Client: Which surface of the target does the binder cover?

Consultant: The target is methyltransferase-like 26 isoform X1, possibly just one domain of it. The starting binder lays two helices along its N-terminal helical stretch, rich in methionine and leucine, and the loop that follows. Structures and outcomes here are all computed, with a model's interface score standing in for experiment.

Client: The target sequence is: MSNVILMMILLKSLMNSNMCKKINYPSAERNKFYILEVLQKHIDPKIPGKLLEIASGTGQQCVYFASKFPKILFQPSEIEDQMFDSIKAYAVEAISKNVKNPVKIDVNTDPCQWGIDFDYDYVLNVNMFHVTPISCSIGFFKNCSKILKSNGLLFTYGPYANNGVLTPQSNIDFDKHIRQRDPNCGVRDIQDLRHYANECGIILQIIYDLPANNKCLVWKKEVK

The starting binder, our first template, is: QFTIEQQLEMKKKPKKLLKELEDLLKNKDKMSKKEFKKKSKKVAKKVMKFLKEFQKYQEYLKR

Here is the predicted structure of the unmutated complex.
């Protein structure tokens, strides 16, 4: 029956379309504008460079940032390959062709296993620390410090406590909720993160308070 | 408008429908012409429902 064959052809075409492979997360569409503002304060778009994104999720933010920094090569990554089809679907649409295929990165592993060079100017991480064990926060600084050039910058976006204080109540409720799902998760404290970073020669430079009760922390790898 | 679970289902539905259509063709000679038309019409309704929902999903992704 020709109608059955036509329906099969149509379905195969849809399954292979870039549009079908993408996944869009609404919160990532909202916060990307605020993250971009921080990146633009610290990254000169006229200077070529390399940016590693840890825990890229769907890849929707990576391609957005890449459109604003055409001279910077973006390397997305995830710990699992479940989102790789989505990341690749976004990456192929990058107008400046400056988004690489994703690599599999577990921040607790030796960077020699990541399949990337050790010459990055920037590292970006969005919303990883509070949904992973503390070892991933420690491993992030330890192992990303090895990838970064001297004077390289790291950007870490998410909710944070500071010096034992978590605000407002919605962040307190969120922290309780994620700890109930997994006691190894939780909103991290900036002073604890500073300790881990300092052990690796990475110094907190500035804290941006952003909408939705989130922050972006800007860190710098010292020359030593 | 579309949750992550709903978006993942958009990827699974065409695979399931394609499998139904493939099975229908493999079994064509094992059924009457009337039975084949009936089953084909049932699957076609599922395909049309999916296509309407997929169009809404395409509009969602363009925002």
């Amino acid at each position: 029956m020709s109608n059955v064959i036509l329906m099969m052809i149509l379905l195969k075409s849809l399954m292979n379309s870039n549009m079908c492979k993408k996944i869009n997360y609404p919160s990532a569409e909202r916060n990307k504008f605020y993250i971009l503002e921080v990146l633009q304060k610290h990254i000169d778009p006229k200077i070529p460079g390399k940016l590693l994104e840890i825990a890229s999720g769907t890849g929707q933010q990576c391609v957005y940032f890449a459109s604003k920094f055409p001279k910077i090569l973006f390397q997305p990554s995830e710990i699992e390959d479940q989102m790789f089809d989505s990341i690749k679907a976004y990456a192929v649409e990058a107008i400046s062709k400056n988004v690489k295929n994703p690599v599999k990165i577990d921040v607790n592993t030796d960077p020699c296993q990541w399949g990337i060079d050790f010459d990055y100017d920037y590292v970006l991480n969005v919303n990883m620390f509070h949904v992973t064990p503390i070892s991933c926060s420690i491993g992030f600084f330890k192992n990303c410090s090895k990838i970064l050039k001297s004077n390289g910058l790291l950007f870490t976006y998410g909710p944070y406590a500071n010096n034992g204080v978590l605000t407002p109540q919605s962040n307190i409720d969120f922290d309780k909720h994620i700890r109930q799902r997994d006691p190894n998760c939780g909103v991290r404290d900036i002073q604890d993160l500073r300790h881990y970073a300092n052990e690796c020669g990475i110094i907190l430079q500035i804290i941006y308070d952003l909408p939705a009760n989130n922050k972006c922390l800007v860190w710098k790898k010292e020359v030593k | 408008q579309f949750t992550i679970e709903q978006q993942l289902e958009m990827k699974k539905k065409p695979k399931k429908l394609l499998k139904e259509l493939e099975d229908l063709l493999k079994n064509k000679d094992k059924m009457s012409k009337k039975e084949f038309k009936k089953k084909s019409k049932k699957v076609a309704k599922k395909v049309m429902k999916f296509l309407k929902e997929f169009q809404k999903y395409q509009e969602y992704l363009k925002r």

What happens with the binder substitutions Pro14Met, Tyr60Leu and Leu61Val?

Consultant: This mutant comes out behind in the prediction. In the template, Pro14 touches target Met15, Tyr60 hydrogen-bonds to target Asn24, and Leu61 rests on target Met19. Leucine cannot make that hydrogen bond, but the mutant has no reliable placement, so the cause stays open.

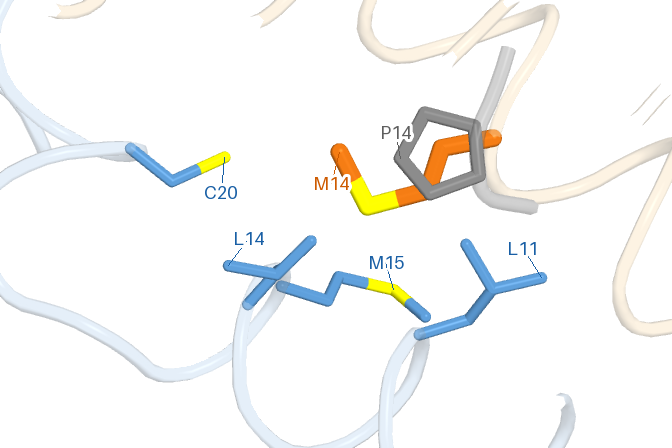
Pro14Met near target Leu14 and Met15, with the old side chain gray, the new one orange and target residues blue. Here and below, any dashes link polar atoms that lie close in one sampled model; a bond that most other predictions lack is treated as absent in the text.

Client: And Leu18Lys, Leu24Tyr and Phe50Tyr?

Consultant: They underperform in silico. Leu18 lies against target Met8, Lys12 and Met15, Leu24 grazes target Val4, and Phe50 meets target Leu11. Adding a charge and hydroxyls to this greasy face may be costly, though the new pose is too uncertain to tell.

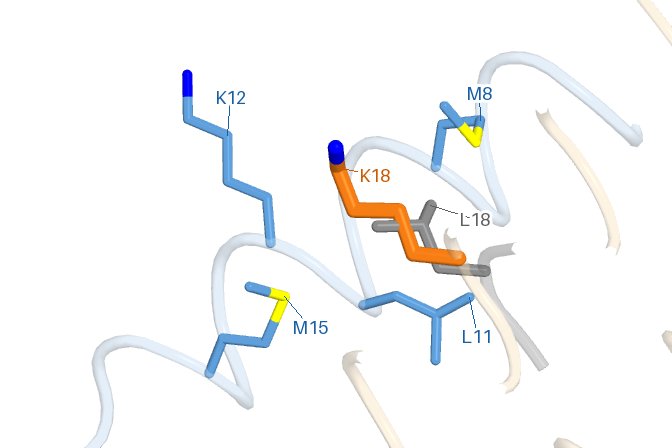
Leu18Lys among target Met8, Leu11, Lys12 and Met15.

Client: What about Phe36Tyr, Lys37Glu and Phe50Trp?

Consultant: The mutant is superior by the score and becomes the template. On the second helix, Trp50 reaches target Leu14 as well as Leu11, and binder Val47 gains contact with that same Leu11. Position 36 still only brushes the target, and 37 has no lasting contact. The larger ring plausibly covers more hydrophobic surface, although its effect is not isolated.

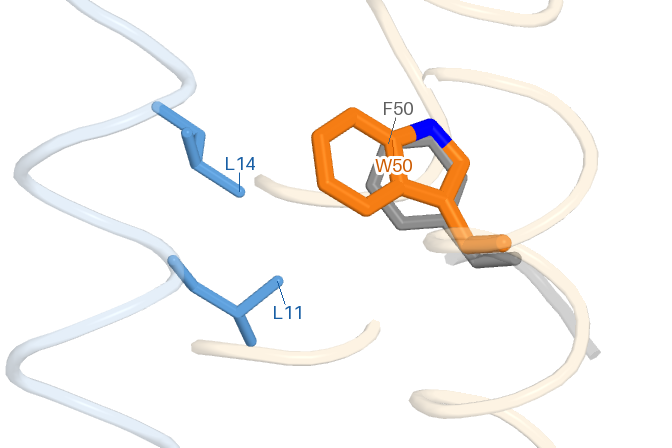
Phe50Trp beside target Leu11 and Leu14.

Client: How do Lys11Gln, Ser40Ala and Gln58His fare?

Consultant: They come out behind in the prediction. Gln11 gives up lysine's packing on target Ile23 but hydrogen-bonds to the backbone of target Cys20, Lys21 and Lys22. Ala40 remains marginal, and His58 keeps the contact with target Met19. Binder Tyr60 loses its hold on target Asn24, which may offset the new bonds.

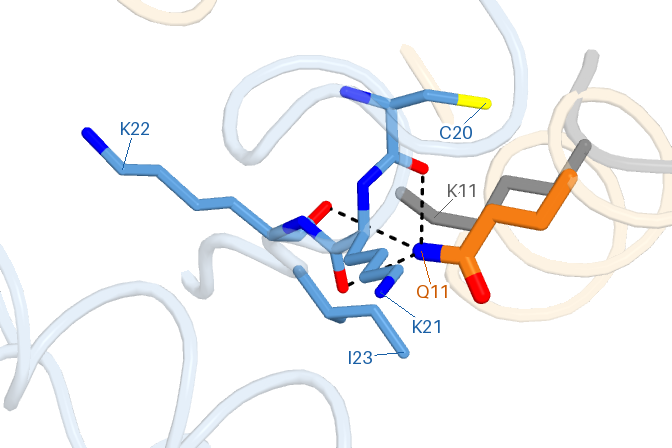
Lys11Gln along target Cys20, Lys21, Lys22 and Ile23.

Client: Suppose we take Leu17Phe, Leu25Phe and Ser40Glu.

Consultant: The result is inferior by the score. Phe25 trades leucine's contacts with target Val4 and Met8 for Ile5, while Phe17 still just skims target Leu11. Glu40 adds a hydrogen bond to target Asn3, but binder Phe54 leaves target Leu14. The extra bulk may keep the helices from seating closely.

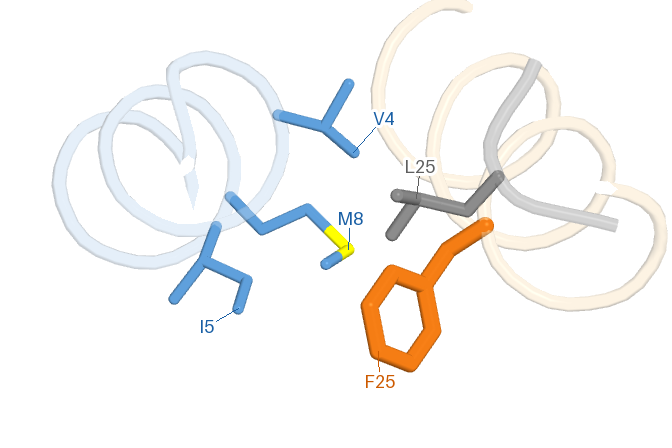
Leu25Phe near target Val4, Ile5 and Met8.

Client: What do Gln7Ala, Leu51Lys and Leu61Val do?

Consultant: They underperform badly in silico, with no trustworthy pose. Alanine cannot replace Gln7's hydrogen bond to the backbone of target Asn24. Lysine puts a charge where Leu51 meets target Leu10, and valine shortens the side chain touching target Met19 and Lys22. Any of these could contribute.

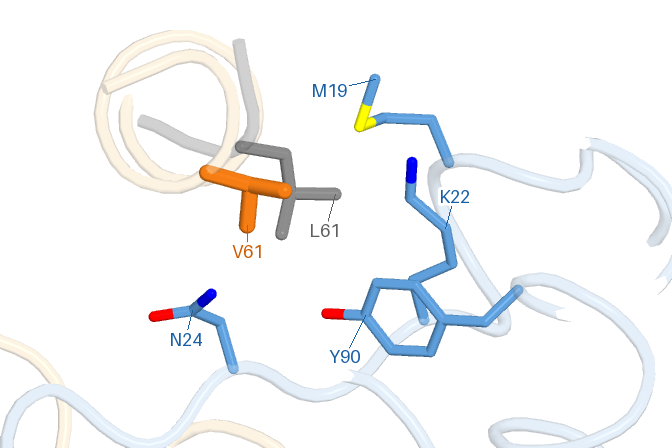
Leu61Val with target Met19, Lys22, Asn24 and Tyr90.

Client: And Lys11Gln, Pro14Arg and Ser40Ala?

Consultant: This mutant comes out far ahead in the prediction and is the new template. The binder shifts position. Where Pro14 only touched target Met15, Arg14 packs against Met15 and Cys20, hydrogen-bonds to the Met15 backbone and forms a salt bridge with target Asp85. Gln11 bonds to the backbone of target Cys20, and Ala40 settles on target Met8. Binder Ile4 now reaches target Met83, and binder Leu8 reaches target Ile23 and Gln82.

Lys11Gln and Ser40Ala also appeared in a losing mutant, which points toward arginine, though Gln58His clouds that comparison. Its long stem suits the nonpolar groups, and its charged tip suits the aspartate.

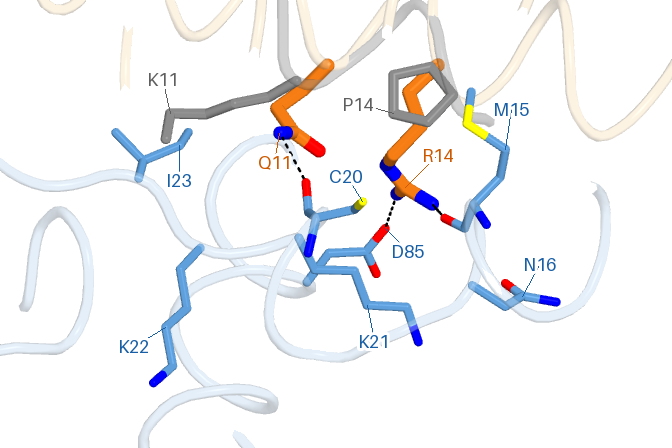
Lys11Gln and Pro14Arg near target Met15, Cys20 and Asp85, with the old binder laid onto the new pose.

Client: What about Arg14Met, Lys15Arg and Ala44Gly?

Consultant: By the score, that is far inferior. Met14 keeps the packing on target Met15 and Cys20 but loses both the hydrogen bond and the salt bridge. The template's Lys15 also pairs with target Asp85, and Arg15 does not take over. Gly44, like alanine, hardly meets the target. The pose moves, suggesting that packing alone cannot hold it.

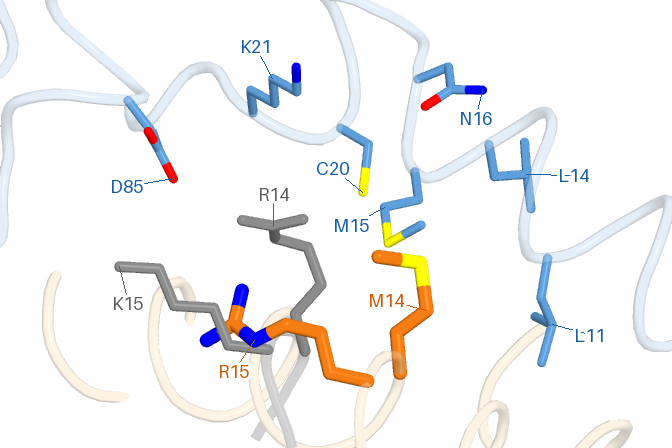
Arg14Met and Lys15Arg near target Met15, Cys20 and Asp85.

Client: How about Arg14Pro, Lys15Arg and Trp50Phe?

Consultant: The mutant underperforms heavily in silico. Pro14 and Arg15 just lie against target Met15, leaving Asp85 without either salt bridge. In the shifted pose, Phe50 meets target Leu11, whereas Trp50 covered Met15 and Cys20. Binder Ile4 and Leu8 also leave target Met83, so the loss is probably shared across the interface.

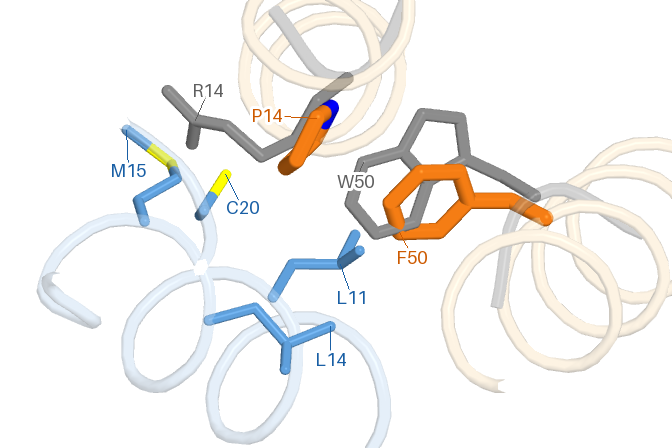
Arg14Pro and Trp50Phe near target Leu11, Met15 and Cys20, with the old binder laid onto the new pose.

Client: And Gln7Arg, Leu18Pro and Leu51Ile?

Consultant: They fall far behind in the prediction. Arg7 keeps the backbone bond to target Asn24 but swaps Ile23 for Tyr25. Pro18 moves from target Lys12 and Asn16 to Met15, and Ile51 keeps target Leu14 but loses Met15. Proline may distort the first helix, which would fit binder Lys15 losing its salt bridge.

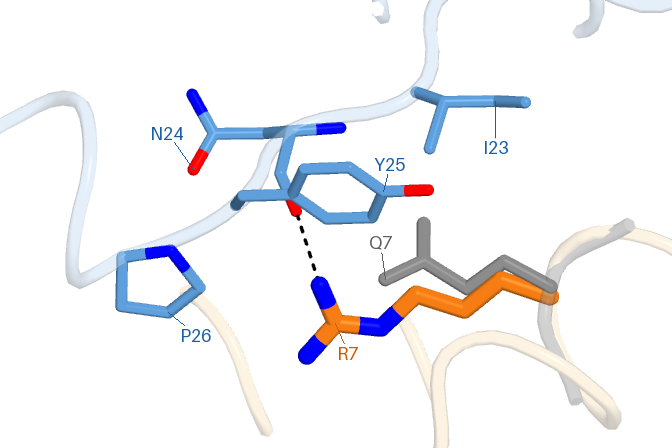
Gln7Arg beside target Ile23, Asn24, Tyr25 and Pro26.

Client: What follows from Gln7Glu, Glu22Asp and Lys33Glu?

Consultant: In silico, the mutant underperforms. Glu7 touches target Ile23 and Tyr25 but loses the backbone bond to Asn24, perhaps because glutamate lacks a side-chain donor. Binder Leu8 also slips off target Ile23. Asp22 adds a salt bridge with target Lys12 and Glu33 a backbone bond to target Met1, apparently without compensating.

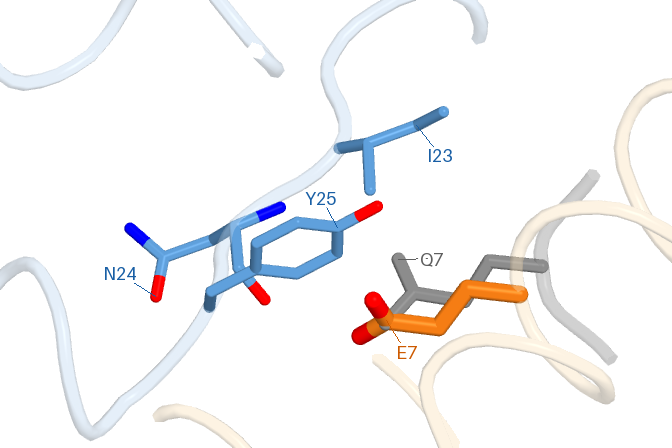
Gln7Glu beside target Ile23, Asn24 and Tyr25.

Client: Consider Leu8Phe, Arg14Met and Leu25Ile.

Consultant: That combination is much inferior by the score. Met14 retains only the packing on target Met15. Phe8 keeps target Ile23 and Met83 but loses Gln82, and Ile25 holds target Met8 while exchanging Ile9 for Val4. The pose shifts again, consistent with arginine acting as an anchor.

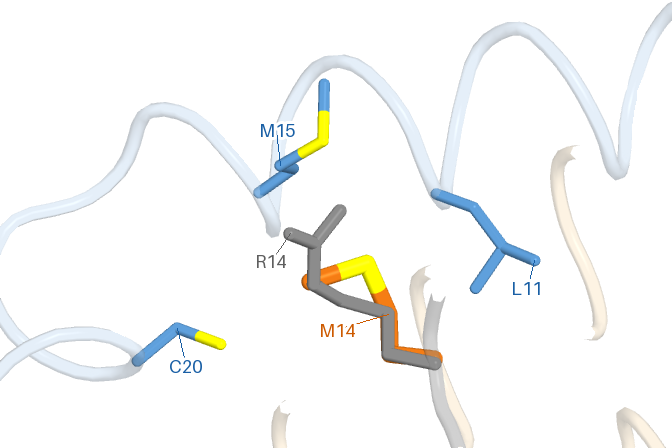
Arg14Met near target Leu11, Met15 and Cys20, with the old binder laid onto the new pose.

Client: And Arg14Leu, Lys15Asn and Lys33Asp?

Consultant: The prediction puts them well behind. Leu14 sits against target Leu11 and Met15, Asn15 scarcely reaches the target, and Asp33 loses target Met1. With neither 14 nor 15 charged, both bridges to target Asp85 disappear, which may explain why the binder moves and its Ile4 and Leu8 leave target Met83.

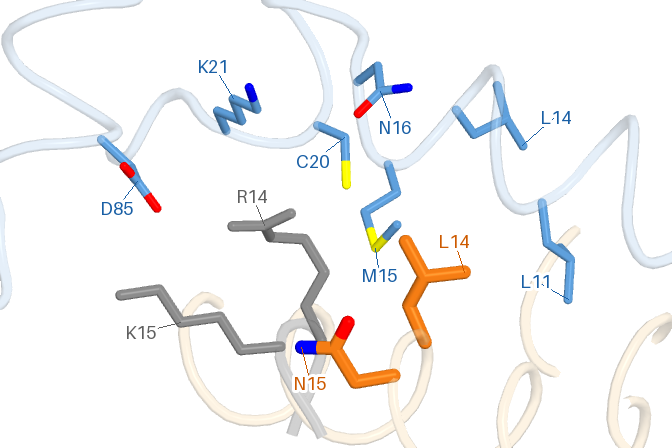
Arg14Leu and Lys15Asn near target Leu11, Met15 and Asp85.

Client: What about Gln11Met, Arg14Lys and Lys28Met?

Consultant: These underperform by a wide margin in silico. Lys14 hydrogen-bonds to the backbone of target Met15 and Cys20 but makes no salt bridge with Asp85. Met11 keeps the packing on target Lys21 and Ile23 without glutamine's hydrogen bond, and Met28, in the binder's loop, still touches target Ile5. Arginine's reach and broad tip may matter beyond its charge, though the loss at 11 could also count.

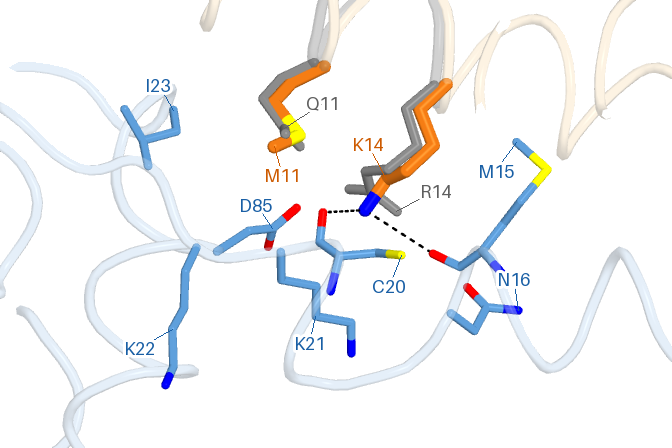
Arg14Lys and Gln11Met near target Met15, Cys20, Lys21 and Asp85.

Client: How do Arg14Pro, Lys15Arg and Glu37Lys compare?

Consultant: They are far inferior by the score. Pro14 touches only target Met15, Arg15 just brushes it, and Lys37 loses glutamate's contact with target Val4. Both salt bridges to target Asp85 vanish and the pose shifts, even with Trp50 retained. Arginine at 15 seems unable to stand in for arginine at 14.

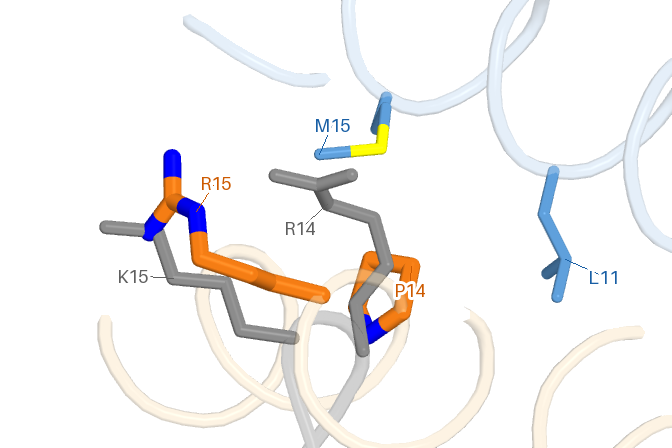
Arg14Pro and Lys15Arg near target Leu11 and Met15, with the old binder laid onto the new pose.

Client: And Leu8Arg, Lys15His and Leu18Glu?

Consultant: This mutant comes out behind in the prediction. Arg8 keeps target Met83 but loses Ile23 and Gln82, and His15 makes no lasting contact, giving up the bridge to target Asp85. Glu18 preserves leucine's contacts with target Lys12 and Asn16 and adds a salt bridge to Lys12, which seemingly does not cover those losses.

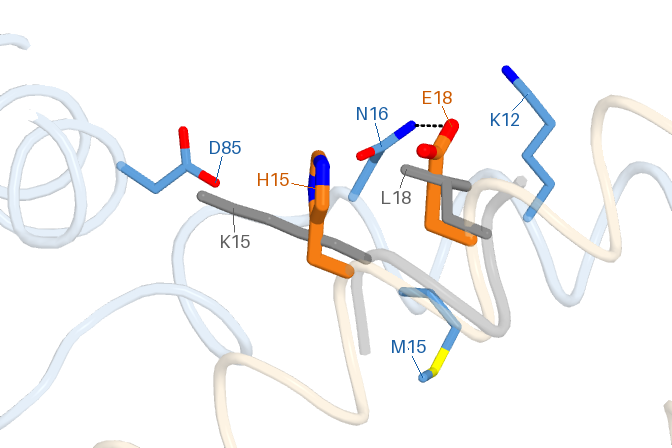
Leu18Glu and Lys15His near target Lys12, Asn16 and Asp85.

Client: Which design is best overall?

Consultant: The template carrying Lys11Gln, Pro14Arg, Phe36Tyr, Lys37Glu, Ser40Ala and Phe50Trp. It comes out far ahead of the start, with a confidently predicted interface, though its real binding is unknown.

Its sequence is: QFTIEQQLEMQKKRKKLLKELEDLLKNKDKMSKKEYEKKAKKVAKKVMKWLKEFQKYQEYLKR

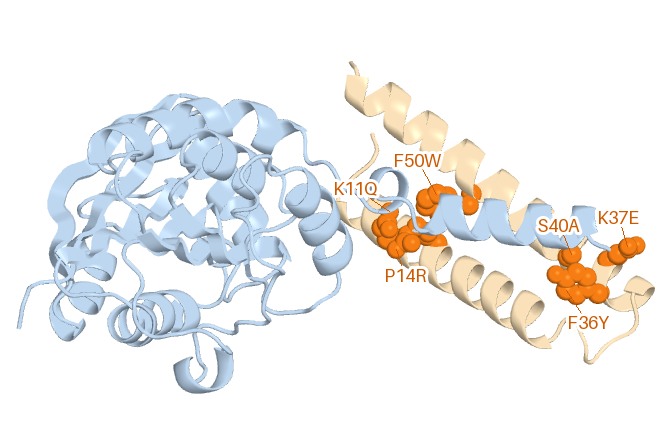
The whole final complex, with the target pale blue, the binder pale orange and side chains that differ from the start as orange spheres.

Client: So what does this target want from a binder?

Consultant: The predictions favor a hydrophobic face with well-placed polar anchors, though each position's role is inferred from grouped substitutions. The clearest preference is arginine at binder position 14, spanning target Met15, Cys20 and Asp85, with Lys15 also pairing with that aspartate. Gln7 and Gln11 offer hydrogen bonds to the target backbone at Asn24 and Cys20, while Ile4 and Leu8 supply nonpolar contact with target Met83.

Along the target's helical stretch, they favor leucines at binder positions 18, 21, 25 and 51, a small alanine at 40 against target Met8, and the aromatic rings of Trp50 and Phe54 around target Met15, Met19 and Cys20.

They disfavor replacing Arg14, even with lysine, removing the hydrogen-bond donor at 7, placing proline at 18, or putting charges at 8 and 51. New salt bridges to target Lys12 do not appear to repay contacts lost elsewhere.